Designing a minibinder against Protein Smg homolog

The target is Protein Smg homolog from Pseudomonadota: MFDVLVYLYENYWRPDACPDHDQLSKKLSAVGFESEEIADALTWLDGLAGAAESHIGTQSELSLRVYSPSEQDHLGLASIAFISFLESAGVLPPAMREIAVDRAMALGGGPVALEDLKIIVLMVFWSLGEEPDALILDELFVDAEDRLIH

The starting binder has 73 residues: GLSPAEQAHLAAFLRQLFFLLVDSGMGRREAARIPALIRNAPPEEHRELFLRYIMRGFRFDLRAWRRRRGRRR

Backbone model:
Amino acid sequence: MFDVLVYLYENYWRPDACPDHDQLSKKLSAVGFESEEIADALTWLDGLAGAAESHIGTQSELSLRVYSPSEQDHLGLASIAFISFLESAGVLPPAMREIAVDRAMALGGGPVALEDLKIIVLMVFWSLGEEPDALILDELFVDAEDRLIH
Amino acid sequence: GLSPAEQAHLAAFLRQLFFLLVDSGMGRREAARIPALIRNAPPEEHRELFLRYIMRGFRFDLRAWRRRRGRRR
């Protein structure tokens, strides 16, 4: 799943730039992804759009987030600390925080690793597009060395 | 400008950003320039600079993630 999400982030500037699911599935299959991991990724992305619809405008900007025992067990201390840091930096609004938590809680198979949570947060930024357009342009402007380093 | 308390808070936050970027895989020399760059910028620009360098950290996280997990042929 996460391999497909990273591919989409790197190859499509915004969700609007993605082909429809049928064309996208054919492209991802041609790249070499397995059909199950493609389906899992696309299902998770559909849930991301739904979570965005549900959470935008529903949280107080001044509320301290209290994590339930279930959320603490599933996210872990490192992931909660990372989310809290992004919030304190002013770069993760409450609505985006809740979408990221919702999408992490949607994953089965045990606690979410911090490295996977970082990908989830990145996909939230990619999907919602409010600040990432300017940052994507800056990133592309600097990104030439990243491609060479590969 | 910033009060002494606000300056101390900013310094602590910039230190945390530095360690986050290094942990993501940014070179220490490159990461070490960022606290001074942000501190010397006008305070109204700080949020955008935080977002810029946090997003740059995500690029390093992606590269490290791909190397650790490998790619299918």

The binder's third helix lies along a hydrophobic target surface that includes V6, F82, L122 and F125, bordered by charged E10, E115 and K118. Its first helix meets target F82, F85 and S88. All structures and binding effects here are computed, with nothing measured. Each variant is built on, and compared with, the best design so far, called the incumbent.

1. What does L62M/R68Y do? It is predicted to impair binding greatly. In the incumbent, binder L62 nestles among target V6, Y9, I119 and L122, while binder R68 forms a salt bridge with target E115. The variant cannot be placed reliably, so lost fit and lost charge both remain possible causes.

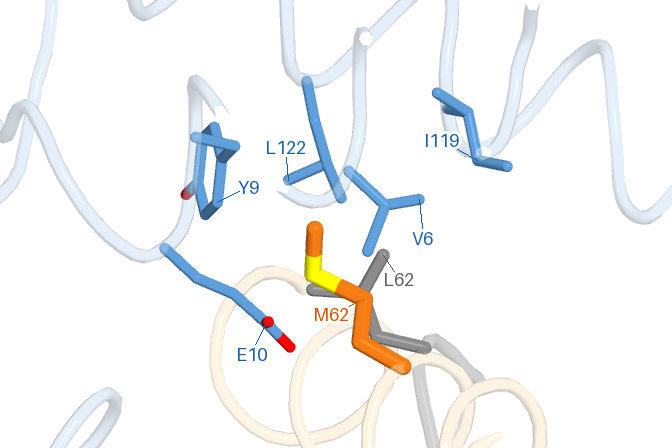
L62M beside target V6, Y9, I119 and L122, with the old side chain gray, the new orange and target residues blue. Only one of the repeated predictions is pictured each time, with dashes for its possible hydrogen bonds; only those that persist from model to model count as bonds in the text.

2. How does L51I/R69K fare? This variant is expected to be a weaker binder. Binder L51 rests on target V91, whereas binder R69 only grazes target D116. Isoleucine branches nearer the backbone and may fit less well, but the variant's position is uncertain and neither swap is tested alone.

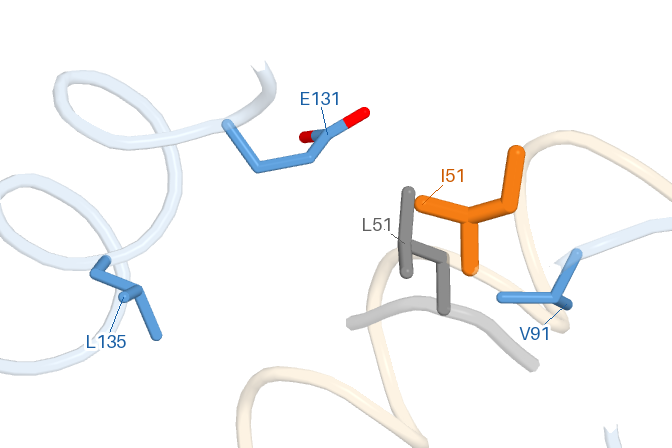
L51I near target V91, E131 and L135.

3. What comes of R59N/R63Y? The pair is predicted to impair binding. Binder R59 has a salt bridge to target E139 that neutral asparagine cannot keep, and binder R63 has no lasting partner. With no dependable model of the new complex, blaming the charge is an inference.

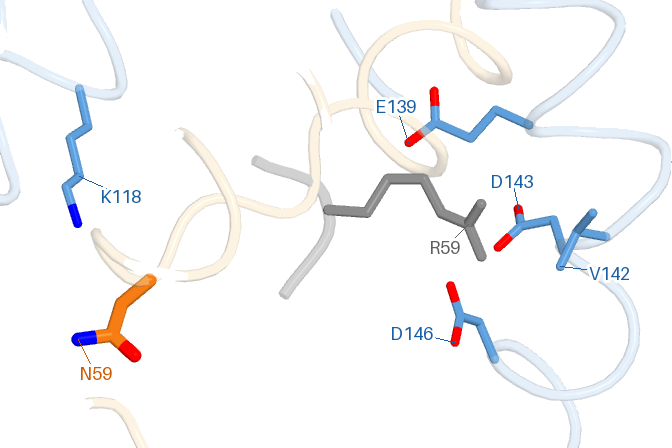
R59N, overlaid on the incumbent's pose, near target E139, V142 and D143.

4. What about L51I/W65R? A weaker binder is expected, with no clear docking position. The swaps alter binder L51, against target V91, and remove the ring covering target F2, D3 and V6. Sharing L51I with variant 2 makes that swap a suspect, without isolating it.

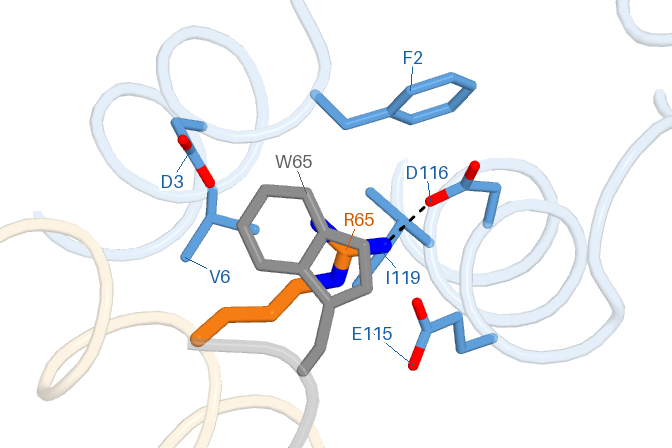
W65R among target F2, D3, V6 and E115.

5. What happens with F13T? It is predicted to improve binding greatly, and the variant becomes the incumbent. Binder F13 touches target S88, whereas the smaller threonine sits against target F85, S88 and A89. The binder shifts: its H9 hydrogen-bonds to the backbone of target S88 and its W65 reaches target I119, though contacts with target L135 and E139 go. The bulky ring may have kept the first helix from settling.

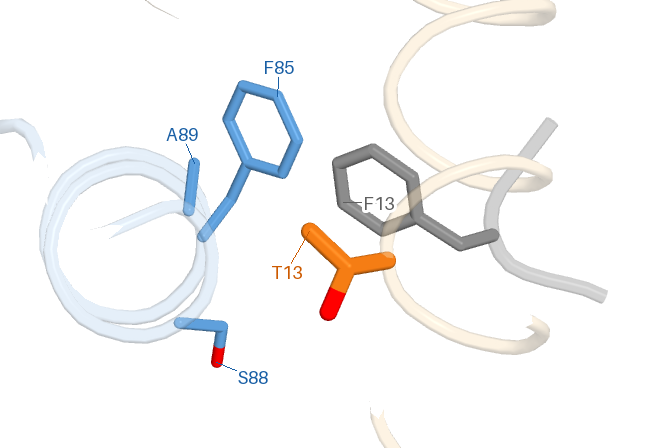
F13T beside target F85, S88 and A89.

6. Does M55I/R56I change anything? Predicted binding stays about level, so the incumbent remains. Binder position 55 trades target L122 for F125, E131, P132 and L137, while position 56 trades target L140 and F141 for L137. These largely hydrophobic gains and losses may cancel.

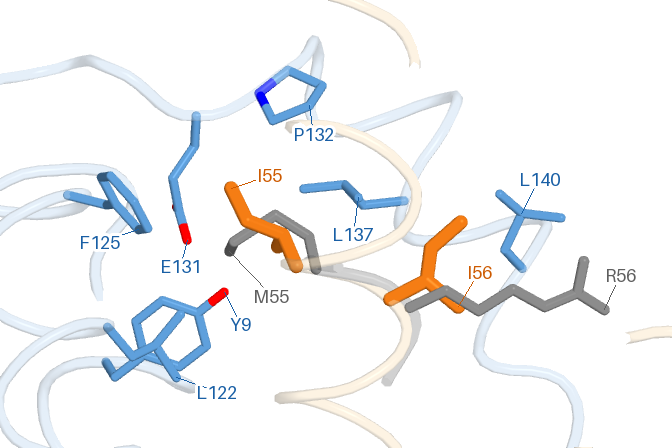
M55I/R56I near target L122, F125, P132 and L137.

7. How does R68F/R73I compare? It is expected to be a weaker binder. Binder F68 finds no steady partner to replace the salt bridge to target E115. Binder I73 meets target V31 and F33, and new bridges form to target D116 and E37, but these gains apparently do not compensate.

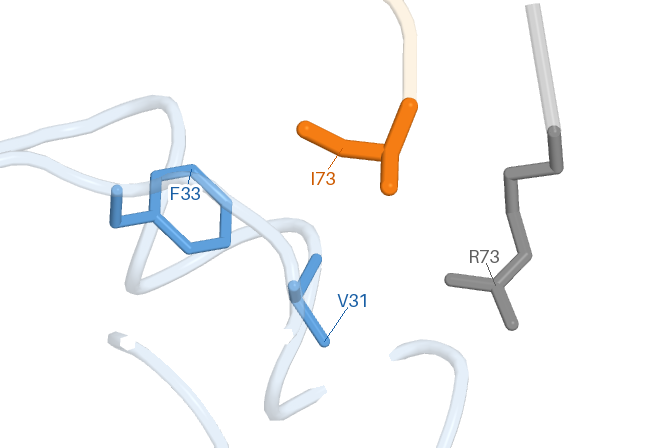
R73I beside target V31 and F33, with the old binder overlaid on the new pose.

8. What follows from M55W/L62A? The swaps are predicted to impair binding severely. Binder W55 spreads over target L122, F125, P132 and L140, but binder A62 loses leucine's hold on target V6, Y9 and L122. Binder L20 also leaves target F82. Together with variant 1, this suggests that L62 is an anchor, although both variants carry a second swap.

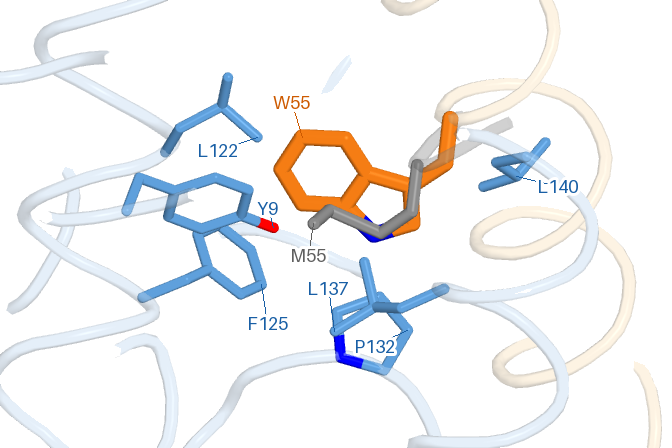
M55W among target L122, F125, P132 and L140.

9. What is the effect of L20F/R56I? A stronger binder is expected, and both swaps are kept. Binder F20 retains leucine's partners, target F82 and F85, now with ring against ring. Binder I56 keeps target L140 but loses F141, and binder M55 gains target E131. Aromatic packing is a plausible cause, though the swaps' contributions cannot be separated.

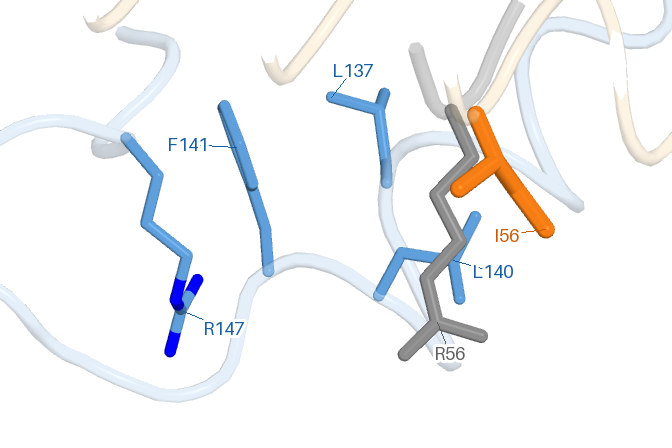
R56I near target L137, L140 and F141.

10. And F20L/I54R? This pair is predicted to impair binding sharply, leaving no trustworthy bound structure. It undoes the phenylalanine at binder position 20 and puts a charge where binder I54 meets target F85, L86 and V91. Burying arginine there is probably costly, and the lost ring may contribute.

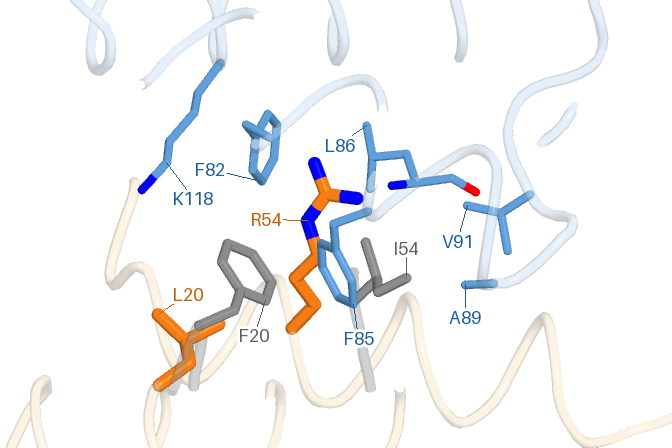
F20L/I54R, overlaid on the incumbent's pose, near target F82, F85, L86 and V91.

11. Where does S24Y lead? The variant is expected to be a much weaker binder. Binder S24 has no regular contact, while tyrosine lies against target K118 and hydrogen-bonds to it. However, binder L62 loses target L122, so the added bulk may disturb packing worth more than the new bond.

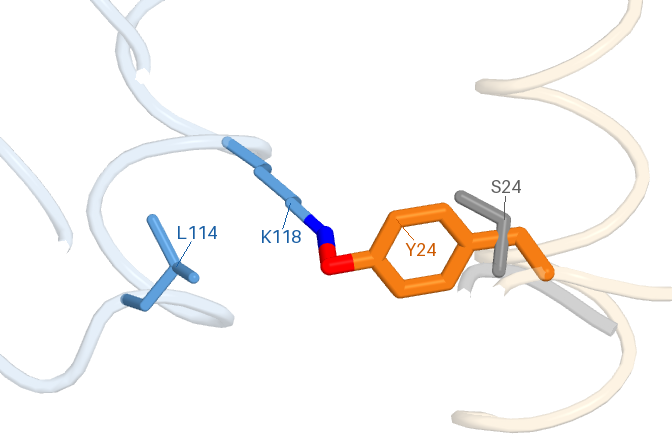
S24Y beside target L114 and K118.

12. What does M55Y/R59M bring? Little change in binding is predicted, and neither swap is kept. Binder Y55 retains target L122, F125 and E131 and adds P132. Binder position 59 moves from target F141 to Y9 and L122. Both positions seem to tolerate different side chains.

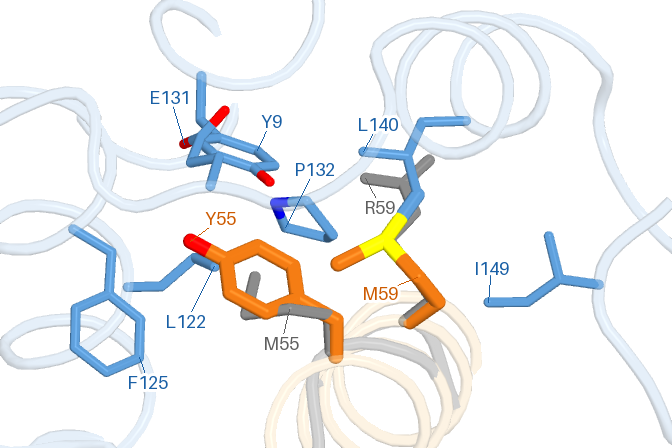
M55Y/R59M near target Y9, L122, F125 and P132.

13. How does F58L/F60R turn out? It is predicted to improve binding and becomes the incumbent. Binder L58 keeps target F82, K118 and L122 but gives up V121 and F125, while binder R60 merely brushes target F141 and E145. Binder I56, L62 and R66 gain target F141, I119 and V6, respectively. Leucine may let the helix seat better, or arginine may suit the acidic surroundings.

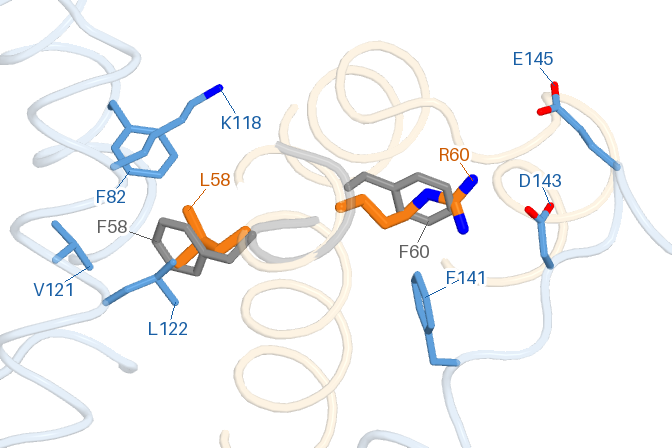
F58L/F60R near target F82, K118, L122, F141 and E145.

14. Does E30I matter? Binding is predicted to be much the same, so the incumbent stays. Binder E30, on the second helix, skims target D143 and A144, whereas isoleucine leans on target V142 and D146. Binder L62 exchanges target I119 for E10. Removing a negative charge at this acidic edge brings no evident benefit.

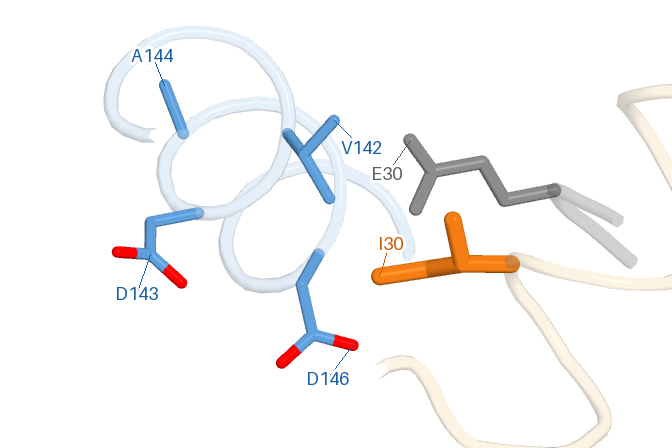
E30I beside target V142, D143, A144 and D146.

15. What does W65R do alone? It leaves predicted binding about unchanged and is not kept. Arginine loses tryptophan's contacts with target F2 and V6, still touches target I119, and forms salt bridges with target D3, E115 and D116. Charge pairing seems to substitute for ring packing. This adds suspicion to L51I in variant 4, although the surrounding binder differs.

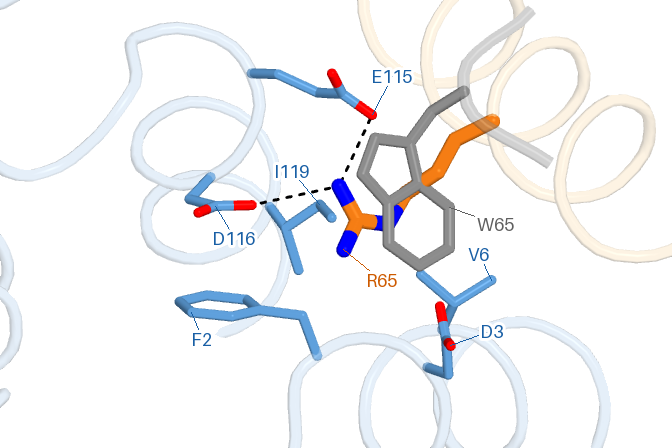
W65R among target D3, E115, D116 and I119.

16. What results from F50R? The variant is expected to bind about as well as the incumbent, which stays. Arginine preserves the contact with target A89 and adds a hydrogen bond to its backbone. Binder T13 and R47 lose packing against target S88 and G90, respectively, perhaps offsetting that bond.

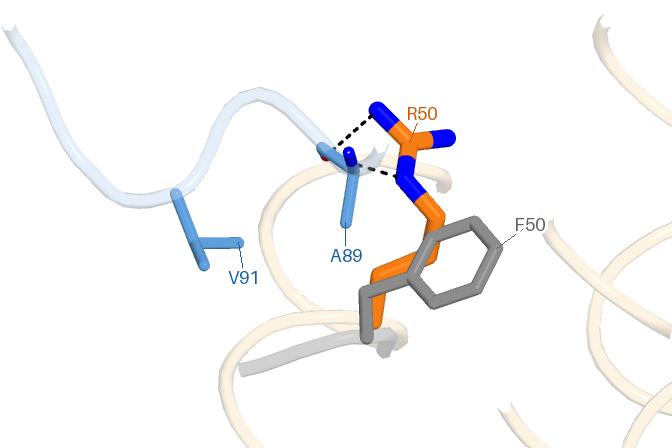
F50R beside target A89 and V91.

The best design overall is variant 13, which carries F13T/L20F/R56I/F58L/F60R and is expected to be a much stronger binder than the start: GLSPAEQAHLAATLRQLFFFLVDSGMGRREAARIPALIRNAPPEEHRELFLRYIMIGLRRDLRAWRRRRGRRR

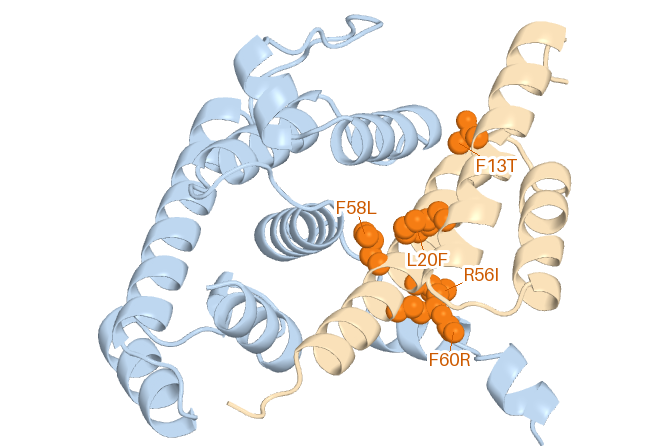
The final complex, with the target pale blue, the binder pale orange and side chains that differ from the start as orange spheres.

The predictions favor a hydrophobic face on the binder's third helix: L51 and I54 against target V91, L58 against target F82 and L122, and L62 among target V6, Y9, I119 and L122. On the first helix, they favor compact threonine at position 13 beside target S88 and, less certainly, phenylalanine at 20 against target F82 and F85. Around this core, binder R59, D61, R66, R68 and R69 supply opposite charges for target D138, K118, E10, E115 and D3, respectively.

Binder positions 30, 50, 55 and 65 appear to accept alternatives. The predictions argue against bulky rings at 13 and 24 and, from paired swaps only, against charge at 54, isoleucine at 51 and replacing L62 or R68. Added contacts alone do not ensure better predicted binding, particularly when existing packing is lost.